Mutations in a minibinder against a winged helix-turn-helix transcriptional regulator

An arginine on one helix of the target, a winged helix-turn-helix transcriptional regulator, stood out at the binding site, where side chains from two binder helices met it. The binder was an 82-residue minibinder. All structures and binding effects described here were computed, not measured.

Target sequence: MVDRLANQVDKEARDLAVLRAVVAEGPIGIVRLSDRTDLPEHKVRYSLRMLENDGLVQPTPSGAVPADDIEDQVAAIDDGIDRLIDRIRSMQDVL

Starting binder sequence: SLTQEEKENTISRMLWKSESLVDKTKASIAEEGKESEKSQELMEKFLKAFAAAKRYAEENGLTKYEEQLRQVAKDYKDVVYP

Backbone model:
């Protein structure tokens, strides 16, 4: 039952780990991102494609960079996570 | 001249572009069909980007990326010829 949710959380956590490295060190190349996140390069590229599709990062010749409005978007992500925690907590209260 | 890391970052960026074009081609085929002008344009962009990536890897002896290049080609074929 909850295994599918846990798998999705793991995928999001990988994407967020890549995002955190791009925010902290960008412009950053994929080789160094692989080292910083301890992920193989093809998984780093997968996360970068998801983050790019969400408007959080973009490619440059010097490497991946955060979006211009990254501070606003990070705040929205933090708020979204807080709301998800509350919703998950509420599931426990029903029992 | 470029360092090994700079060459690897370059091929990785070319793979990023090619992989993104596979994703976009898949979405366009699903939405508008394989024969649509948009799908055909994306397929042409993929072929150009992938040929450039493959050439770059060959010219620079970047054999570490051969399996990744092969996988991208396979993913594209699966999208276009399911």
């Amino acid at each position: 039952m909850v295994d599918r949710l846990a798998n999705q959380v793991d995928k999001e956590a990988r994407d967020l780990a890549v995002l955190r490295a791009v925010v902290a060190e960008g412009p950053i190349g994929i080789v160094r991102l692989s080292d910083r996140t301890d992920l193989p390069e093809h998984k780093v590229r997968y996360s970068l494609r998801m983050l790019e599709n969400d408007g959080l990062v973009q490619p440059t010749p010097s490497g991946a960079v955060p979006a211009d409005d990254i501070e606003d978007q990070v705040a929205a992500i933090d708020d979204g996570i807080d709301r998800l925690i509350d919703r998950i907590r509420s599931m426990q209260d029903v029992l | 001249s470029l360092t090994q890391e700079e060459k690897e970052n370059t091929i990785s960026r070319m793979l990023w572009k090619s992989e993104s074009l596979v994703d976009k081609t898949k979405a366009s085929i699903a939405e508008e069909g394989k024969e649509s002008e948009k799908s055909q344009e994306l397929m042409e962009k993929f072929l150009k980007a992938f040929a450039a990536a493959k050439r770059y890897a060959e010219e620079n002896g970047l054999t570490k990326y051969e399996e990744q290049l092969r996988q991208v080609a396979k993913d594209y074929k699966d999208v276009v010829y399911p």

That arginine, Arg45, touched Leu15 and Glu19 on the binder's first helix and Gln68 on its third. Binder Glu19 and Asp23 formed salt bridges with target Arg49, while binder Trp16 lay against Leu48, Arg49, Glu52, Pro59 and Ala64. Earlier in the first helix, Glu5, Asn9, Ser12 and Arg13 covered a target surface comprising Gly29, Ile30, Val31, Glu41 and Pro61. Lys64 and Tyr65, in a binder loop, also reached target Glu41.

In each round, a script made mutations in the baseline, meaning the best design up to that point, and the variant was compared with it.

In round 1, the S12Y/R13L variant was predicted to bind the target far worse. On the first helix, Ser12 had touched target Ile30 and hydrogen-bonded to Glu41, and Arg13 had bonded to the backbone of target Pro61. The variant could not be placed reliably. Crowding by tyrosine and the loss of arginine's polar side chain were both plausible causes.

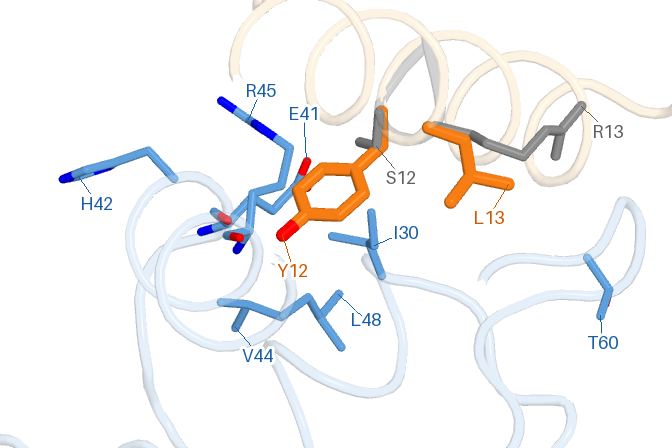
S12Y/R13L overlaid on the baseline pose near target Ile30, Glu41 and Arg45, with old side chains in gray, new ones in orange and target residues in blue. In every panel, a dashed line is a polar contact in that particular model; the text counts only contacts that most of the models share.

With E5F/E8I in round 2, the modelled association seemed to deteriorate sharply. Early in the first helix, Glu5 had rested on target Val31, and Glu8 had sat near the like charge of target Glu41. Hydrophobic replacements might in principle have suited the valine and eased repulsion, but no dependable binding arrangement emerged.

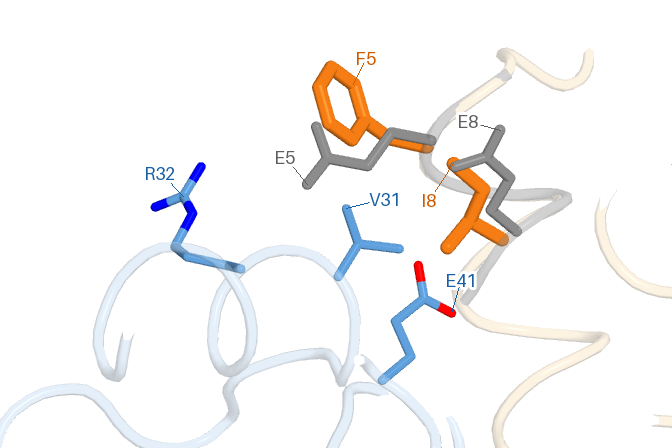
E5F/E8I overlaid on the baseline pose, with target Val31, Arg32 and Glu41.

The S1G/L15M variant of round 3 was expected to bind more weakly than the baseline. Binder position 1 had no lasting target contact in either form, and Met15 lay against target Arg45 as leucine had. Binder Arg13 lost its packing against target Pro61. Methionine's greater flexibility may have carried a cost, although the contacts did not settle the matter.

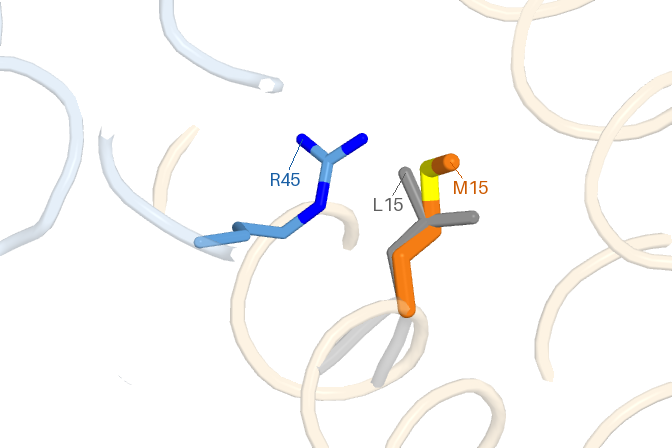
L15M beside target Arg45.

In round 4, the E32L/K48A/Q68D variant was a better predicted binder than the baseline. Binder positions 32 and 48, on the first and second helices, made no persistent target contact before or after. On the third helix, the hydrogen bond from Gln68 to target Arg45 became a salt bridge from Asp68. This charge pairing was the likeliest source of the gain, though it was not tested alone. Packing between binder Arg13 and target Pro61 again disappeared, suggesting that it was dispensable. All three mutations were carried forward.

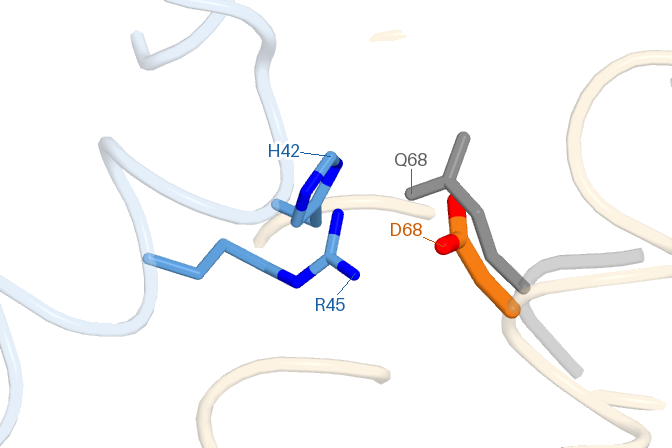
Q68D with target His42 and Arg45.

The E19K/S20R/D68K variant of round 5 was computed to be a much weaker binder than the new baseline. Binder Glu19 had formed salt bridges with target Arg45 and Arg49, Asp68 had paired with Arg45, and Ser20 had only grazed Arg49 and Glu52. No reliable complex was found, probably because three new positive side chains faced an already positive patch.

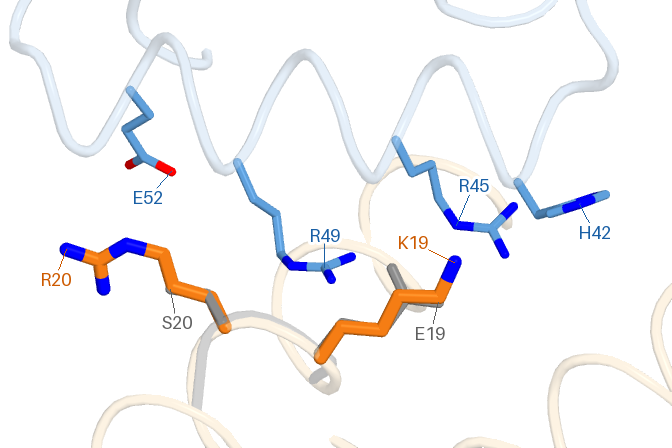
E19K/S20R overlaid on the baseline pose, with target Arg45, Arg49 and Glu52.

In round 6, the S18T/S20R/D68E variant bound far worse in the prediction. Binder position 18 remained out of steady contact, while Arg20 gained packing and a salt bridge with target Glu52. Glu68 kept the bridge to target Arg45 but also came near the negative Glu41. The longer acid may have introduced repulsion, or Arg20 may have been unfavorable despite its new partner.

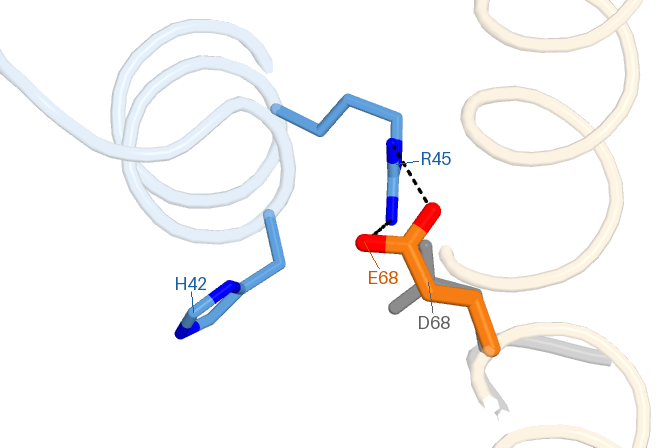
D68E with target His42 and Arg45.

With R13K/D23G in round 7, the predicted association seemed to weaken. Binder Lys13 preserved the hydrogen bond to the backbone of target Pro61, but Gly23 gave up the salt bridge with target Arg49. That loss offered the simplest explanation, perhaps compounded by glycine's tendency to destabilize helices.

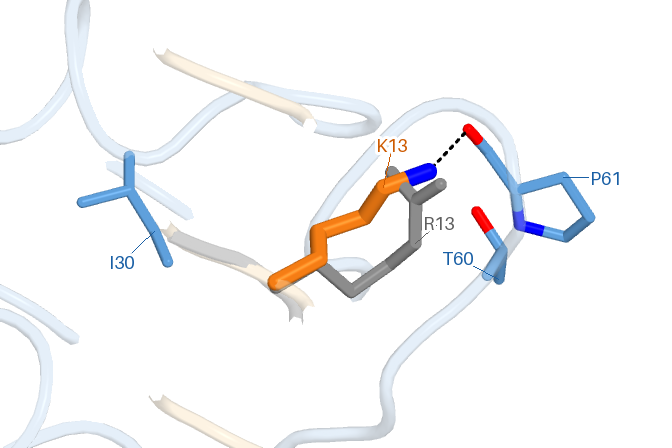
R13K with target Ile30, Thr60 and Pro61.

Compared with the baseline, the L15W/W16I/E19Q variant of round 8 was expected to bind much more weakly. These first-helix positions had together covered target Arg45, Arg49 and their surroundings, and the variant had no trustworthy placement. Isoleucine could supply neither the broad ring of Trp16 nor its hydrogen bond to target Glu52, glutamine lacked the charge of Glu19, and Trp15 added bulk. Any of these could have contributed.

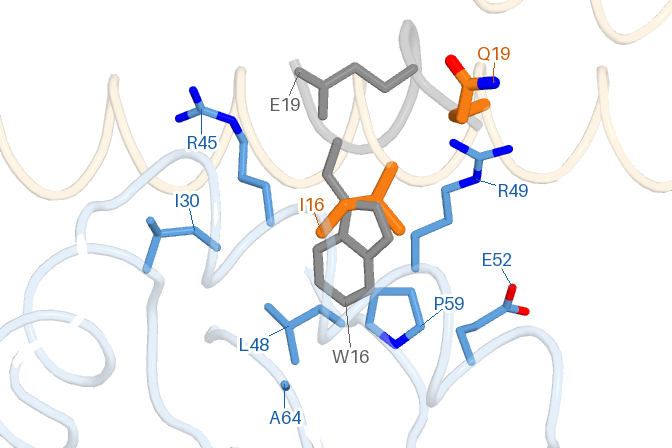
W16I/E19Q among target Arg45, Leu48, Arg49, Glu52 and Pro59.

In round 9, the E5F/E8S variant was a far worse predicted binder than the baseline. Binder Phe5 still lay against target Val31, and Ser8 brushed that valine with no charge to oppose target Glu41. Binder Arg13 regained its packing against Pro61, and Trp16 added contacts with target Ile30 and Arg45. These apparently benign changes did not explain the decline.

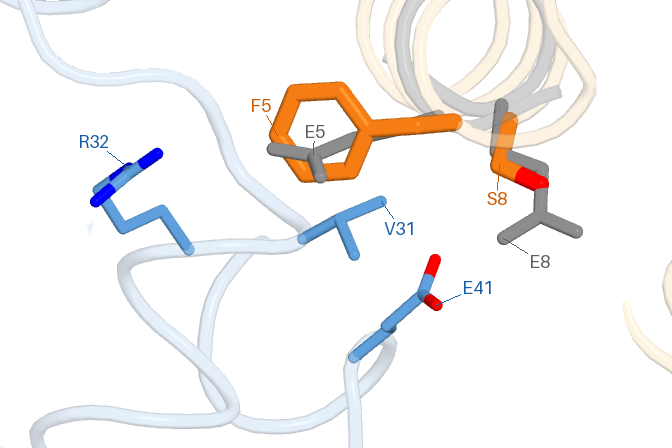
E5F/E8S with target Val31, Arg32 and Glu41.

The D23W/Y65R variant of round 10 was modelled as a much weaker binder. Binder Asp23 had paired with target Arg49, and the loop residue Tyr65 had both packed against and hydrogen-bonded to target Glu41. The variant's position was uncertain. Arginine could in principle pair with Glu41, but removing an acid and the tyrosine ring may have outweighed any such benefit.

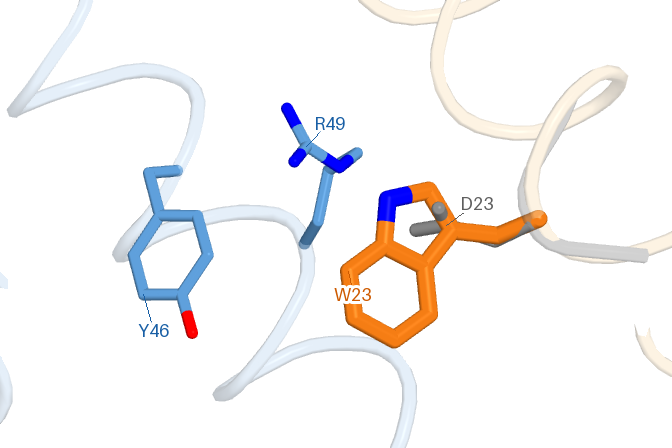
D23W overlaid on the baseline pose, with target Tyr46 and Arg49.

In round 11, the E5L/L15I/D68K variant was predicted to bind far worse. The original side chains had contacted target Val31 and Arg45, and no credible complex remained. Reversing the charge at binder position 68, opposite Arg45, was a likely cause. Isoleucine at position 15, branched close to the backbone, may also have suited the helix less well than leucine.

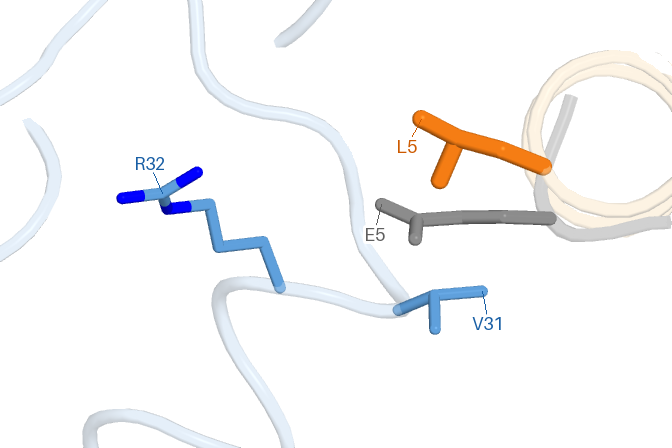
E5L overlaid on the baseline pose, with target Val31 and Arg32.

With E19W/D23W/D68W in round 12, the computed association seemed to deteriorate severely. The mutations removed every binder acid that had bridged to target Arg45 and Arg49, and the binding geometry became unresolved. Tryptophan can stack against arginine, but three bulky neutral rings were apparently no substitute for complementary charges.

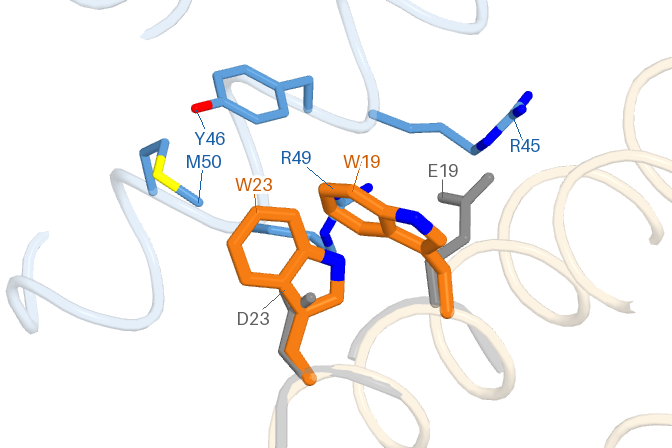
E19W/D23W overlaid on the baseline pose, with target Arg45, Tyr46, Arg49 and Met50.

The E8L/L15K variant of round 13 was expected to bind much less tightly than the baseline. Binder Leu8 removed a negative charge near target Glu41, while Lys15 put a positive one where leucine had rested on target Arg45. Repulsion from that arginine was a reasonable inference, although the model was too uncertain to show it.

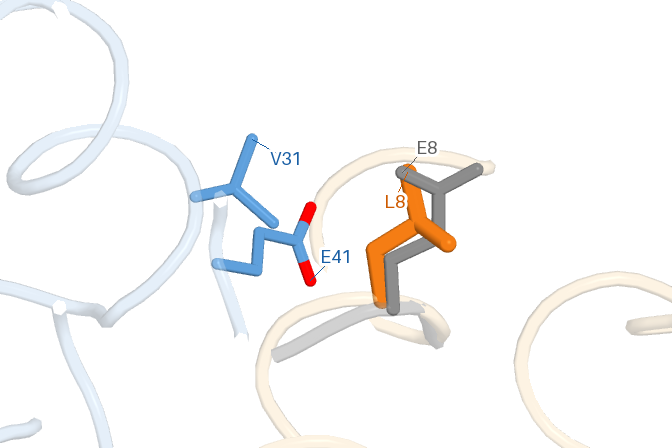
E8L overlaid on the baseline pose, with target Val31 and Glu41.

In round 14, the E5K/S12Y variant was, by prediction, a far worse binder than the baseline. It reversed the charge beside target Val31 and replaced the small serine that had contacted target Ile30 and Glu41. As in round 1, a binder carrying Tyr12 found no convincing fit. This suggested limited room at that position, though S12Y was accompanied by another mutation both times.

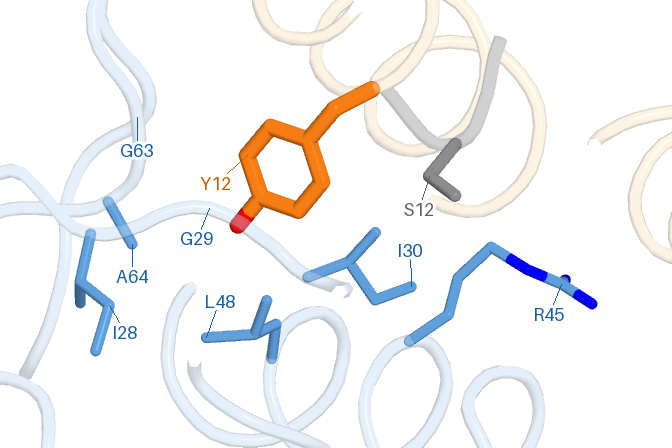
S12Y with target Gly29, Ile30, Arg45 and Leu48.

The T3S/N9Y variant of round 15 was computed to be a much weaker binder. Binder Thr3, in the opening loop, had made no steady target contact. Asn9, on the first helix, had packed against target Gly29 and Val31 and hydrogen-bonded to the backbone of Ile30 and Val31. The variant lacked a well-defined pose, most plausibly because tyrosine could not reproduce the compact amide's bonds.

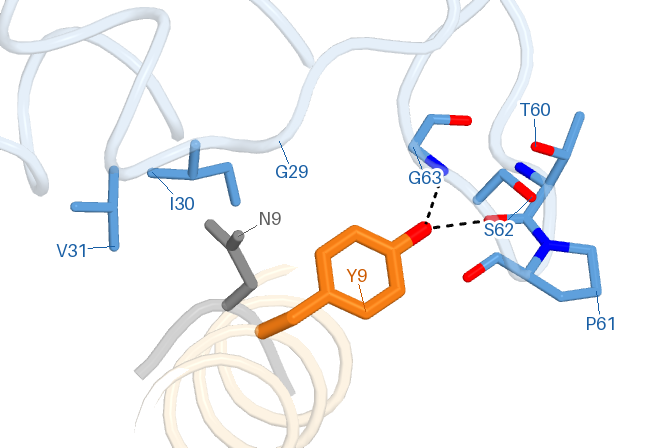
N9Y with target Gly29, Ile30, Val31 and Pro61.

In round 16, the E8Y/E19W variant bound far worse in the model. Binder Tyr8 lay against target Val31 and Trp19 against target Arg49, but the salt bridges of Glu19 were gone. Other contacts shifted: binder Ser12 moved its hydrogen bond from target Glu41 to Arg45, Trp16 exchanged target Arg49 for Val57, and Tyr65 stopped packing against Glu41. The new aromatic contacts apparently failed to compensate for the lost charge pairing.

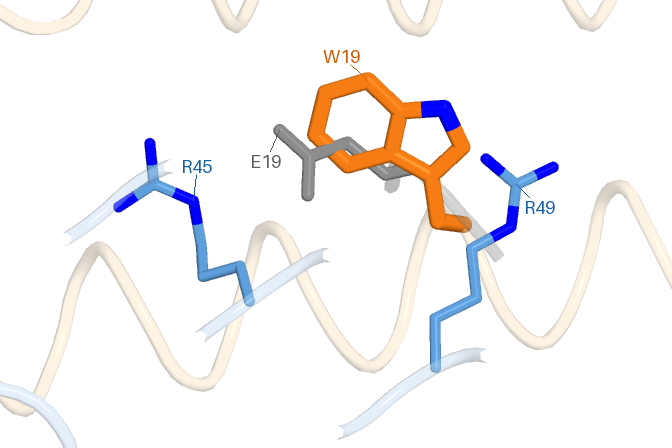
E19W with target Arg45 and Arg49.

With E5N/L15D in round 17, the predicted association seemed to worsen greatly. Binder Glu5 and Leu15 had packed against target Val31 and Arg45, respectively, and the contacts of their replacements could not be established. Although aspartate complements arginine in charge, it offers little nonpolar surface and favors helices less than leucine does, which may have mattered more here.

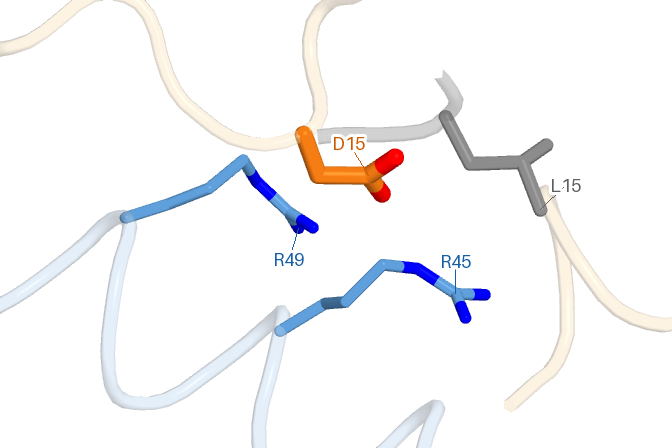
L15D overlaid on the baseline pose, with target Arg45 and Arg49.

The M43Q/Y81H variant of round 18 was expected to bind more tightly than the baseline. Neither binder position 43, on the second helix, nor position 81, in the terminal loop, held a target contact before or after. The contacts therefore did not explain the gain, which may have arisen indirectly through the binder's fold. Both mutations were kept.

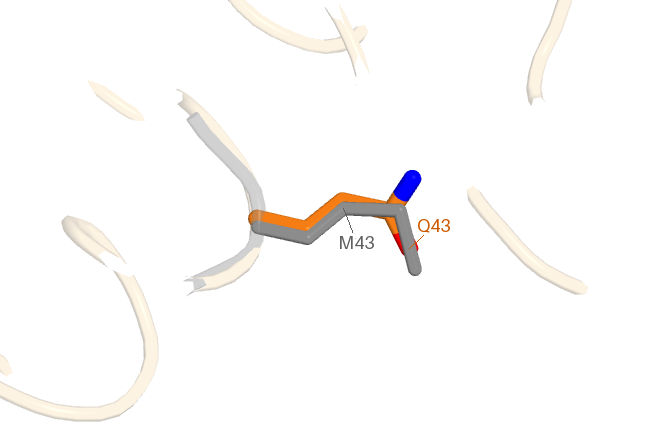
M43Q, with no target residue close enough to be drawn.

The best design overall carried E32L/M43Q/K48A/Q68D/Y81H. Its interface was modelled with confidence, and it was predicted to bind far better than the starting design.

Final binder sequence: SLTQEEKENTISRMLWKSESLVDKTKASIAELGKESEKSQELQEKFLAAFAAAKRYAEENGLTKYEEDLRQVAKDYKDVVHP

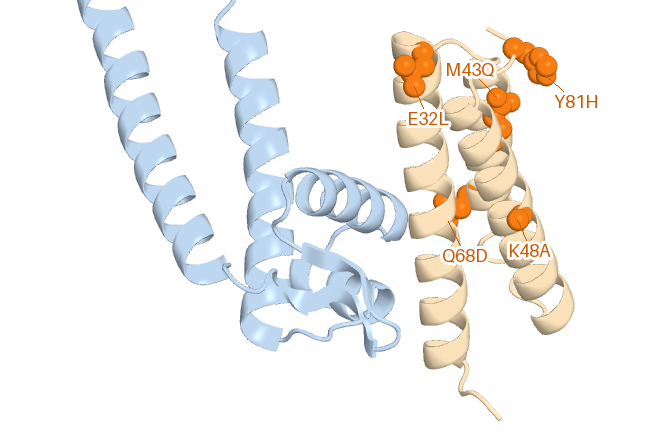
The whole final complex, with the target in pale blue, the binder in pale orange and side chains that differ from the start as orange spheres.

Taken together, the predictions favored a binder that met target Arg45 and Arg49 with acids, namely Glu19, Asp23 and the short Asp68, alongside nonpolar packing from Leu15 and the broad ring of Trp16. Near target Gly29 to Val31, they favored compact hydrogen-bonding side chains, Asn9 and Ser12. Binder Arg13 bonded to the backbone of target Pro61, and Lys64 and Tyr65 complemented target Glu41. Because mutations always came in groups, these individual preferences remained inferences.

The predictions argued against positive charges at binder positions 15, 19 and 68, large aromatics at 9 and 12, and exchanging the arginine-facing acids for neutral residues. They also favored keeping Glu5 and Glu8, since every variant that altered either fared far worse, even when it removed an apparent repulsion or added packing.